# Side-chain changes in an antibody against a DUF2283 protein

The target is a DUF2283 domain-containing protein from Methanosarcina: MQKGDRKQMSDFKREINLWNYDAETDILFFRDNRIKYHSSILLGDLIVELDETETPMGMELLNASVNFRISKTVLRNIKKISAEVDISKEEIKVKMKIFVISRNARIEKVSTAFGINDINLQPVQTAMVY

The starting binder is an antibody Fv, made of heavy-chain and light-chain variable domains: VH: EVQLVQSGAEVKKPGESLKISCKGSGYIVLNRLMGWVRQMPGKGLEWMGIILLSSSVTRYSPSFQGQVTISADKSITTAYLQWSSLKASDTAMYYCARDMPGFPLAYWGQGTLVTVSS VL: DIVMTQTPLSSPVTLGQPASISCRSSQSLTDGDALAMLSWLQQRPGQPPRLLIYDTIFRFSGVPDRFSGSGAGTDFTLKISRVEAEDVGVYYCMQINNGRITFGGGTKVEIK

Structure prediction before any mutation:
Amino acid sequence: MQKGDRKQMSDFKREINLWNYDAETDILFFRDNRIKYHSSILLGDLIVELDETETPMGMELLNASVNFRISKTVLRNIKKISAEVDISKEEIKVKMKIFVISRNARIEKVSTAFGINDINLQPVQTAMVY
Amino acid sequence: EVQLVQSGAEVKKPGESLKISCKGSGYIVLNRLMGWVRQMPGKGLEWMGIILLSSSVTRYSPSFQGQVTISADKSITTAYLQWSSLKASDTAMYYCARDMPGFPLAYWGQGTLVTVSS
Amino acid sequence: DIVMTQTPLSSPVTLGQPASISCRSSQSLTDGDALAMLSWLQQRPGQPPRLLIYDTIFRFSGVPDRFSGSGAGTDFTLKISRVEAEDVGVYYCMQINNGRITFGGGTKVEIK
């Protein structure tokens, strides 16, 4: 099965400046908080935060330990976070990646989310990197 | 639009139990933290604790740990604040407040006045 | 925990004149180039609080542009450029750190 071609992986690249993982609520968020929030879209456990041009600027992930299939203890030690948000005319795809160190080993975990673009968000590819 | 509607005012005697409610509406209510805030007569705001409606996970301010119970019924998008034995010092206005992505405590209920007197 | 101290406690202001409210935290609320997670609330007489400013500088939806926030580190300011009658009330700063919220003691703004 062929996945749809992307014109560009990073039509817009954002340097994330703020993140936090709360082990009690199991919520992970990351965003560029220098950008004013405008609106959100919900993709299962994932909330994608948008600026006034409807371009992704952050996100919150509920049940982060379940979604990344990794313990809450290890999630407190995230070293890198990245996300790719691909908004097309028909759909919204998100790929989230974290890098953690556990027992002196590098561990990379990926979580994905998918939704239908039924509110006519403008197509854009956005990479968010911490 | 997000709205928080709280249960009505209560007049109680010391030692009685009480459970007050805060019902949320609007999109993504279940995935948000709901907080409780006390305002004693003529005083400022005090954070009591929060609950994540989807999982019922709670976090209490140290000043309120063991003093109240925060709970939820996610099927009706409602959070609760509960006392097993009220004291006169519990007389206050109680607000619920909800965060939104990117800004905490963006929406507030109308408040529930609790009066505890002999 | 983080203590938030507001000054002044009361700010009588002539209608149409500016007001300035200060909030100081016991610890720095900034980390790197991130804006502090510092908010301002307004509570009009007999009403619940409402959010005015979040993340130090951003006005919440529906808040007039006469309200502005600034600050970094431990020192933050809310300014009202021209006070109107509807601005009477108590203003609170609020911070979040590790999921724990603390409020300032409040500043009463009133028309003299």

Residues are numbered sequentially along each chain, not by an antibody numbering scheme. All structures and binding outcomes here are computed, and none has been measured.

The site spans target strands and their neighboring loops. The starting heavy chain meets the target's hydrophobic I27, L42, I47 and L62, its aromatic Y37, and its acidic D22, E24, E49 and E60. The light chain lies along the target loop from N33 to K36. Each candidate is built on, and compared with, the best design so far, called the reference.

## Heavy-chain R59T

Heavy-chain R59T, in CDR-H2, is predicted to impair binding. Arginine forms salt bridges with target D22 and E24, whereas the short, neutral threonine only rests against E24. Light-chain M37 gains a contact with target F29, but this apparently cannot replace the charge pairing. The starting design remains the reference.

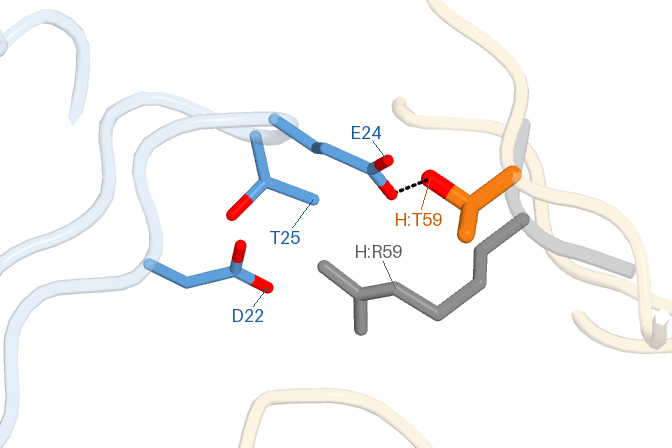
Heavy-chain R59T beside target D22, E24 and T25, with the old side chain in gray, the new one in orange and target residues in blue. In every panel, a dashed line is a polar contact in that particular model; a bond that most other predictions lack is treated as absent in the text.

## Heavy-chain R59H

With heavy-chain R59H, the candidate is predicted to bind far more weakly. Histidine touches and hydrogen-bonds to target E24, and light-chain M37 again meets target F29, but the salt bridges are gone. Histidine is mostly uncharged and probably a poor substitute here, though the contacts do not explain why it costs more than threonine. Arginine stays.

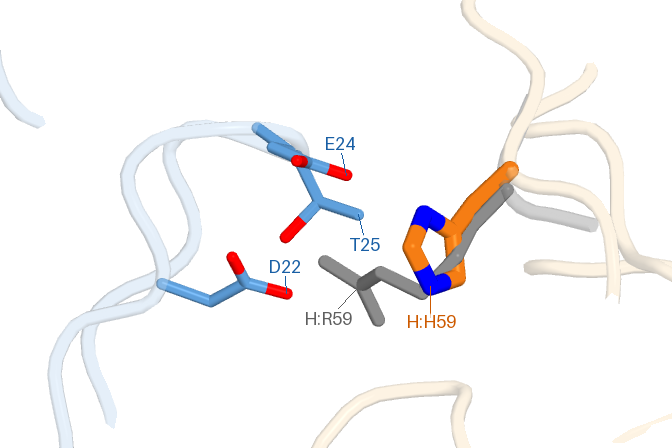
Heavy-chain R59H with target D22, E24 and T25.

## Heavy-chain L33D

Heavy-chain L33D, in CDR-H1, is expected to hurt. Leucine only grazes target T25, and aspartate finds no stable partner. Since little contact is lost, the likely cost is a negative charge near a hydrophobic and acidic surface. The change is dropped.

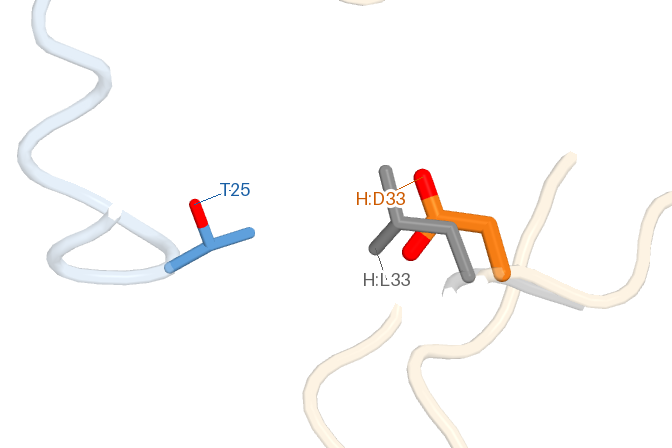
Heavy-chain L33D near target T25.

## Light-chain L35V

The candidate carrying light-chain L35V, in CDR-L1, is predicted to bind more weakly. The backbone hydrogen bond to target N33 survives, but leucine's packing against that residue does not. Valine, one carbon shorter, seems to lack the reach, and leucine is retained.

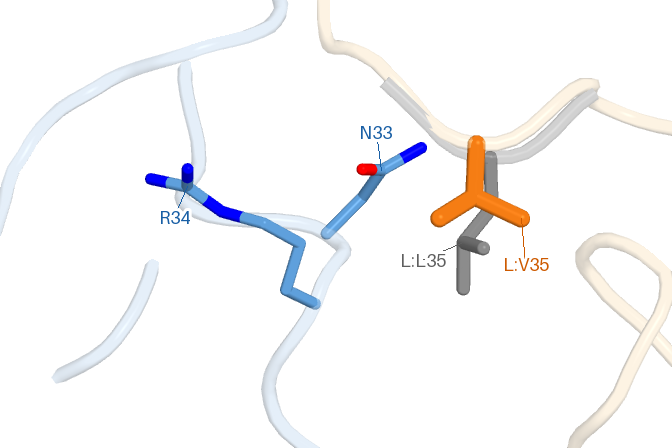
Light-chain L35V beside target N33 and R34.

## Heavy-chain G102H

Heavy-chain G102H, in CDR-H3, is predicted to improve binding. Glycine hardly reaches target R31 and E49. Histidine hydrogen-bonds to both and packs against them, as well as against target Y37 and M57. Heavy-chain P101 also gains a backbone hydrogen bond to target R31. A ring that can donate and accept hydrogen bonds plausibly suits this underfilled, partly polar space. This candidate becomes the reference.

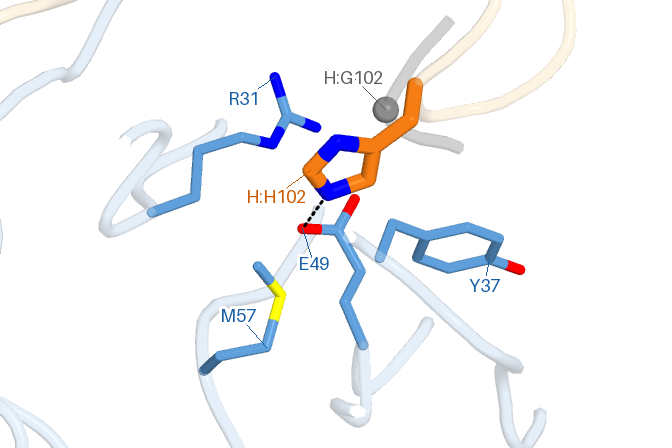
Heavy-chain G102H among target R31, Y37, E49 and M57.

## Heavy-chain P101Q and H102P, light-chain F58W

Combining heavy-chain P101Q and H102P with light-chain F58W gives a candidate predicted to bind more tightly. At heavy-chain 101, proline's backbone hydrogen bond to target R31 and contact with I47 give way to a glutamine that hydrogen-bonds to R31 and touches E60. Proline at 102 keeps contact with target R31 and Y37, but loses histidine's hydrogen bonds and its packing against E49 and M57.

In CDR-L2, tryptophan covers target R34, I35 and K36 as phenylalanine does, and its ring NH allows an added hydrogen bond to the backbone of N33. Elsewhere, light-chain D33 gains a backbone hydrogen bond to target N17, while light-chain A34 and M37 meet target N17 and L18, respectively. No single change can take the credit, and all three pass into the reference.

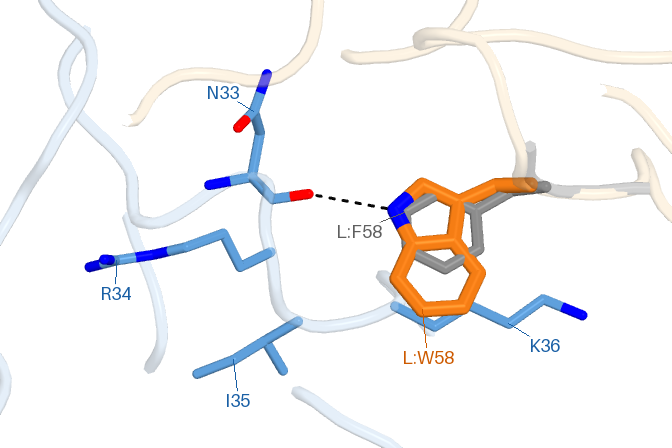
Light-chain F58W along target N33, R34, I35 and K36.

## Heavy-chain L33F

Heavy-chain L33F is predicted to leave binding about the same. Phenylalanine lies against target T25 and I27, where leucine merely brushes T25. The position seems to tolerate hydrophobic bulk better than a negative charge, without rewarding the extra contact. The reference keeps leucine.

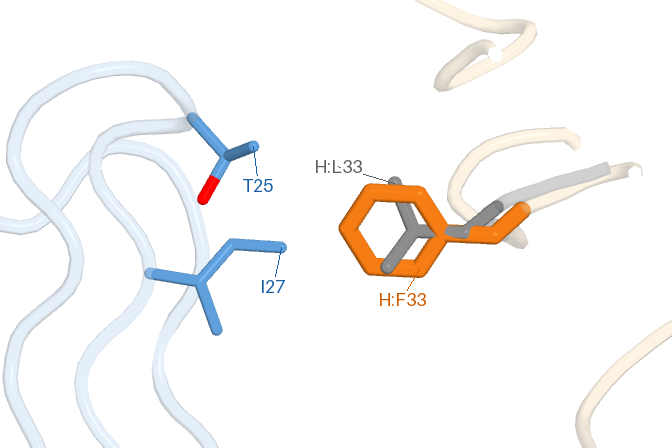
Heavy-chain L33F with target T25 and I27.

## Light-chain A34G

In CDR-L1, light-chain A34G is expected to hurt. Alanine sits against target N17 and L18, while glycine only skims N17 and N33. Light-chain D33 also loses its backbone hydrogen bond to target N17, although light-chain N98 gains a hydrogen bond to target N20. Removing the methyl group probably costs packing and loosens the loop. Alanine stays.

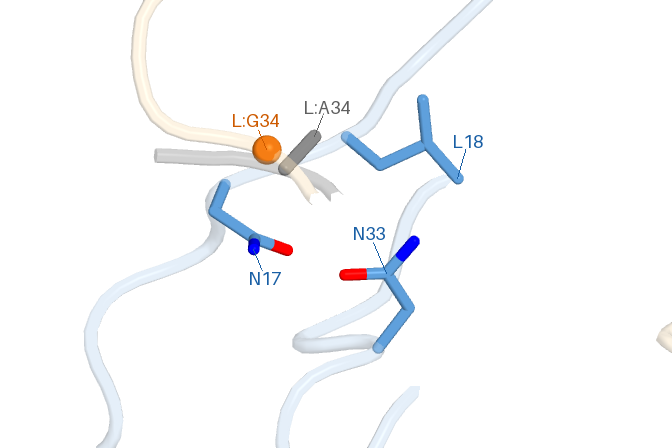
Light-chain A34G near target N17, L18 and N33.

## Heavy-chain P104L

In CDR-H3, heavy-chain P104L is expected to help. Neither residue makes lasting contact with the target, so the effect appears indirect. Heavy-chain I28, V57 and M100 gain contacts with target L42, T25 and Y37, respectively, while heavy-chain L52, Q101 and P102 lose theirs with target T25, E60 and R31. Lifting proline's backbone constraint may let the loop settle differently. This candidate is the new reference.

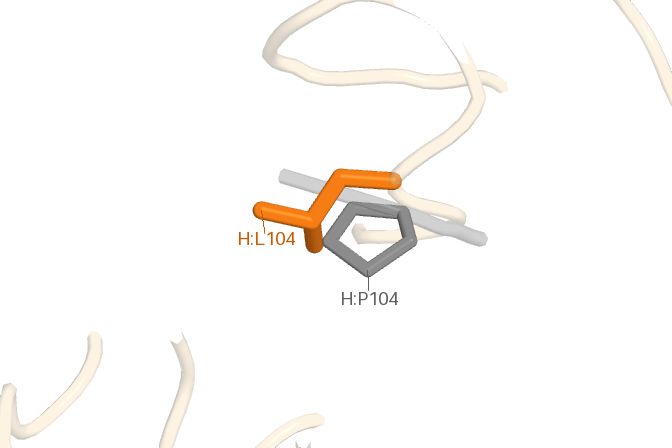
Heavy-chain P104L, with no target residue close enough to be drawn.

## Heavy-chain M100L

Predicted binding is essentially unchanged by heavy-chain M100L. Both side chains pack against target Y37, suggesting that either hydrophobic shape serves beside this ring. Methionine is kept.

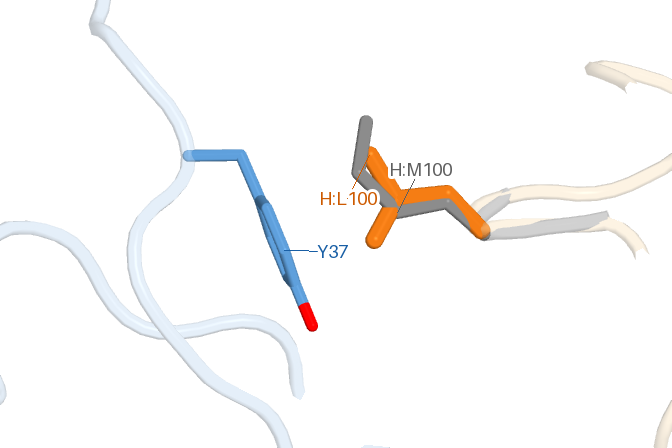
Heavy-chain M100L beside target Y37.

## Heavy-chain N31S

Heavy-chain N31S, in CDR-H1, is expected to make little difference. Serine preserves asparagine's contact with target L62, so the amide seems dispensable. Heavy-chain I28 loses touch with target L42 at no evident cost. The reference stands.

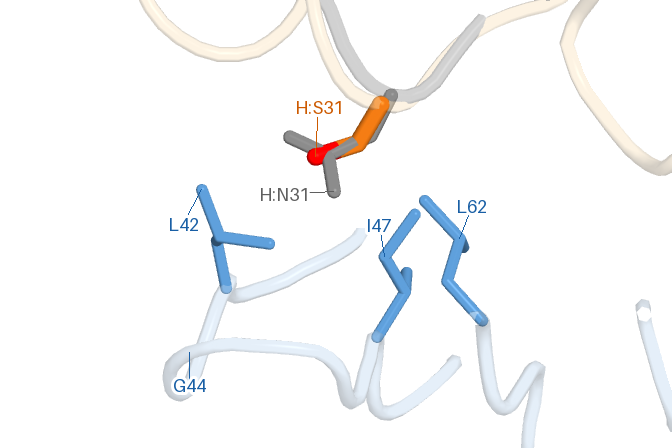
Heavy-chain N31S with target L42, G44, I47 and L62.

## Heavy-chain P102F, light-chain D33L and W58D

Together, heavy-chain P102F and light-chain D33L and W58D are predicted to impair binding severely. In the reference, the proline now sits against target I27, F29 and E60. The aspartate has a salt bridge to target R34 and a backbone hydrogen bond to N17, and the tryptophan engages target N33 through K36.

The candidate cannot be placed reliably on the target, so its contacts are unknown. Crowding by phenylalanine, a lost charge pair and a lost aromatic surface could each contribute, but cannot be separated. None of the changes is kept.

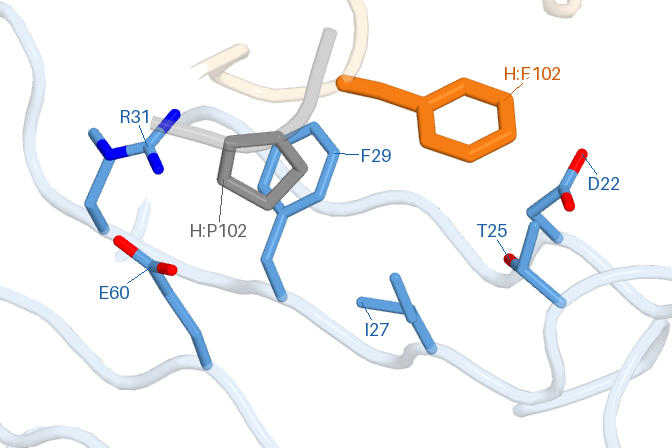
Heavy-chain P102F, laid onto the reference's pose, with target D22, T25, I27, F29, R31 and E60.

## Light-chain A34T

With light-chain A34T, the antibody is predicted to bind about as tightly as before. Threonine keeps alanine's contact with target L18 and trades packing against N17 for a hydrogen bond to its backbone. Light-chain L35 also reaches target R34. Set beside the glycine result, this suggests that having a small side chain matters more than its polarity. Alanine remains.

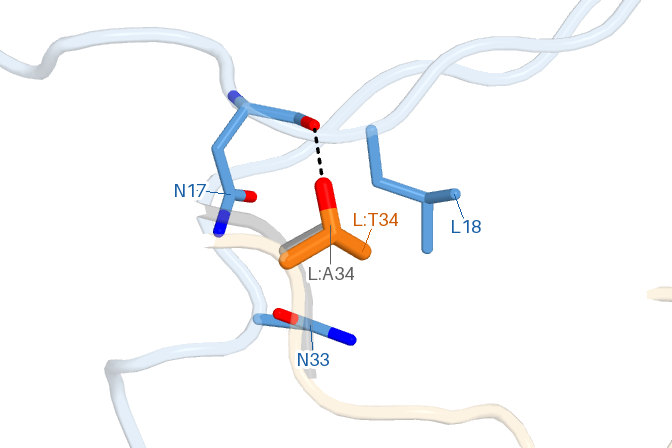
Light-chain A34T near target N17, L18 and N33.

## Heavy-chain F103R

Heavy-chain F103R, in CDR-H3, is predicted to impair binding. Phenylalanine packs against target D22 in the reference, while arginine forms a salt bridge with D22 and a hydrogen bond to N20. Meanwhile, heavy-chain P102 loses contact with target I27. The new polar bonds may not repay the disturbed packing and the cost of stripping water from a charged group. Phenylalanine is retained.

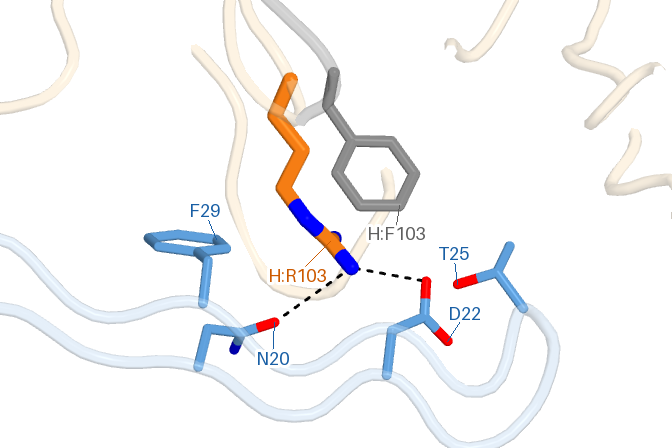
Heavy-chain F103R among target N20, D22, T25 and F29.

## Heavy-chain V57F and R59N, light-chain D33S

Heavy-chain V57F and R59N, joined by light-chain D33S, are expected to have little net effect. Contacts at 57 shift from target E24 and T25 to T25 and D26. Asparagine at 59 touches target E24 without arginine's salt bridges, and serine keeps the backbone hydrogen bond to target N17 but loses the salt bridge to R34.

Heavy-chain N31 gains contact with target L42, and light-chain N98 hydrogen-bonds to target N20. Since the single replacements of heavy-chain R59 are predicted to hurt, gains may be offsetting losses here. The reference is unchanged.

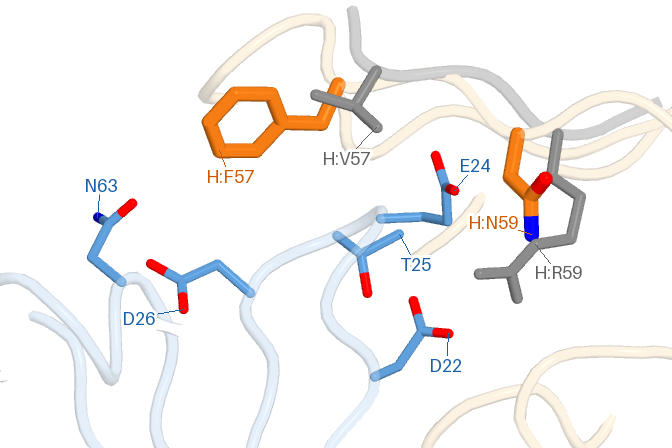
Heavy-chain V57F and R59N with target D22, E24, T25, D26 and N63.

## Heavy-chain I28L, light-chain L35I and N98S

A candidate with heavy-chain I28L and light-chain L35I and N98S is predicted to bind much like the reference. Leucine at 28 keeps target L42 and adds I47. Isoleucine at 35, unlike valine, preserves both the backbone hydrogen bond and the packing with target N33, and adds R34. Serine at 98 grazes target D22, where asparagine grazes N20 and D22. Against these gains, light-chain D33 loses its salt bridge to target R34, and light-chain A34 its contact with target N17. The changes are not carried forward.

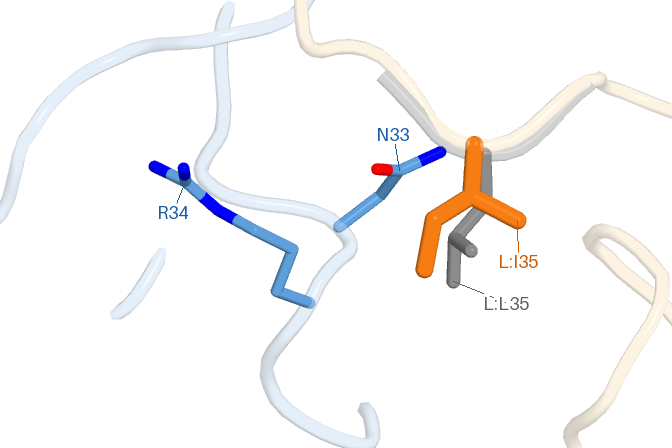
Light-chain L35I beside target N33 and R34.

## Heavy-chain Q101L

Heavy-chain Q101L is expected neither to help nor to hurt. Leucine keeps glutamine's current packing against target R31 and E49 and adds Y37, while heavy-chain P102 loses target I27 and light-chain D55 loses target N33. A polar tip seems unnecessary here, but glutamine stays.

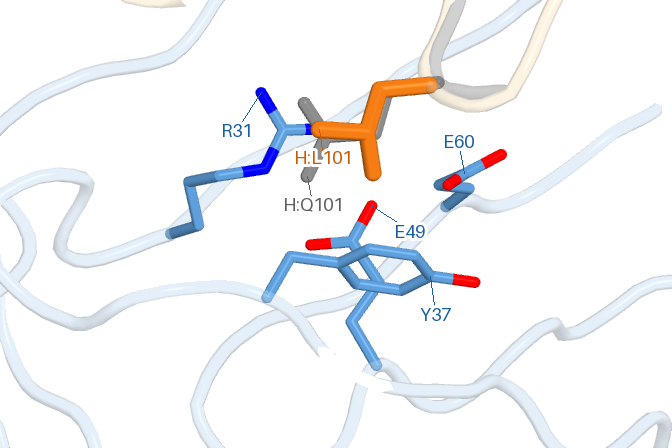
Heavy-chain Q101L among target R31, Y37, E49 and E60.

## The resulting design

The best design carries heavy-chain P101Q, G102P (by way of histidine) and P104L, plus light-chain F58W. It is predicted to bind far more tightly than the start, and its interface is modelled with confidence.

Its sequence is: VH: EVQLVQSGAEVKKPGESLKISCKGSGYIVLNRLMGWVRQMPGKGLEWMGIILLSSSVTRYSPSFQGQVTISADKSITTAYLQWSSLKASDTAMYYCARDMQPFLLAYWGQGTLVTVSS VL: DIVMTQTPLSSPVTLGQPASISCRSSQSLTDGDALAMLSWLQQRPGQPPRLLIYDTIWRFSGVPDRFSGSGAGTDFTLKISRVEAEDVGVYYCMQINNGRITFGGGTKVEIK

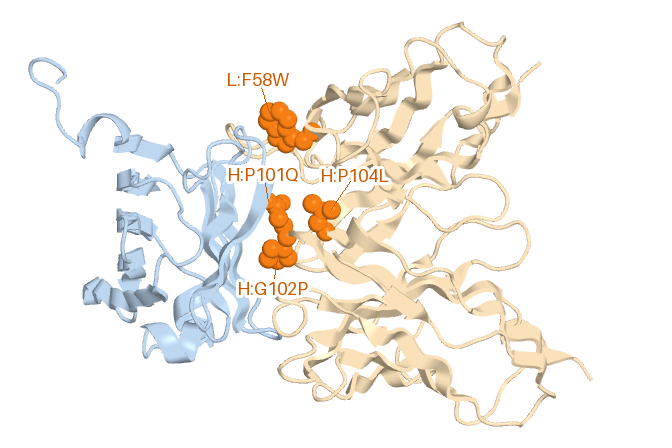
The whole complex, with the target in pale blue, the binder in pale orange and the side chains that differ from the start as orange spheres.

## What this target wants from a binder

The predictions favor a CDR-H3 that packs closely with uncharged side chains. That means methionine or leucine at heavy-chain 100 against target Y37, glutamine or leucine at 101 against target R31 and E49, and phenylalanine over arginine at 103. Proline at 102 fits against target I27 and F29, though its own contribution is never isolated. Leucine is preferred to proline at 104, despite having no stable target contact. Nearby, heavy-chain R59 pairs with target D22 and E24, and the unvaried heavy-chain R32 pairs with target E60.

On the light chain, the favored design has tryptophan at 58 along target N33 to K36, leucine or perhaps isoleucine at 35 to reach target N33, and a small side chain at 34 beside target N17 and L18.

The predictions argue against replacing heavy-chain R59 alone with threonine or histidine, and against aspartate at heavy-chain 33, glycine at light-chain 34 and valine at light-chain 35. They strongly disfavor combining heavy-chain P102F with light-chain D33L and W58D. Added contacts, even salt bridges, do not reliably improve predicted binding, so each should be weighed against the packing it disturbs.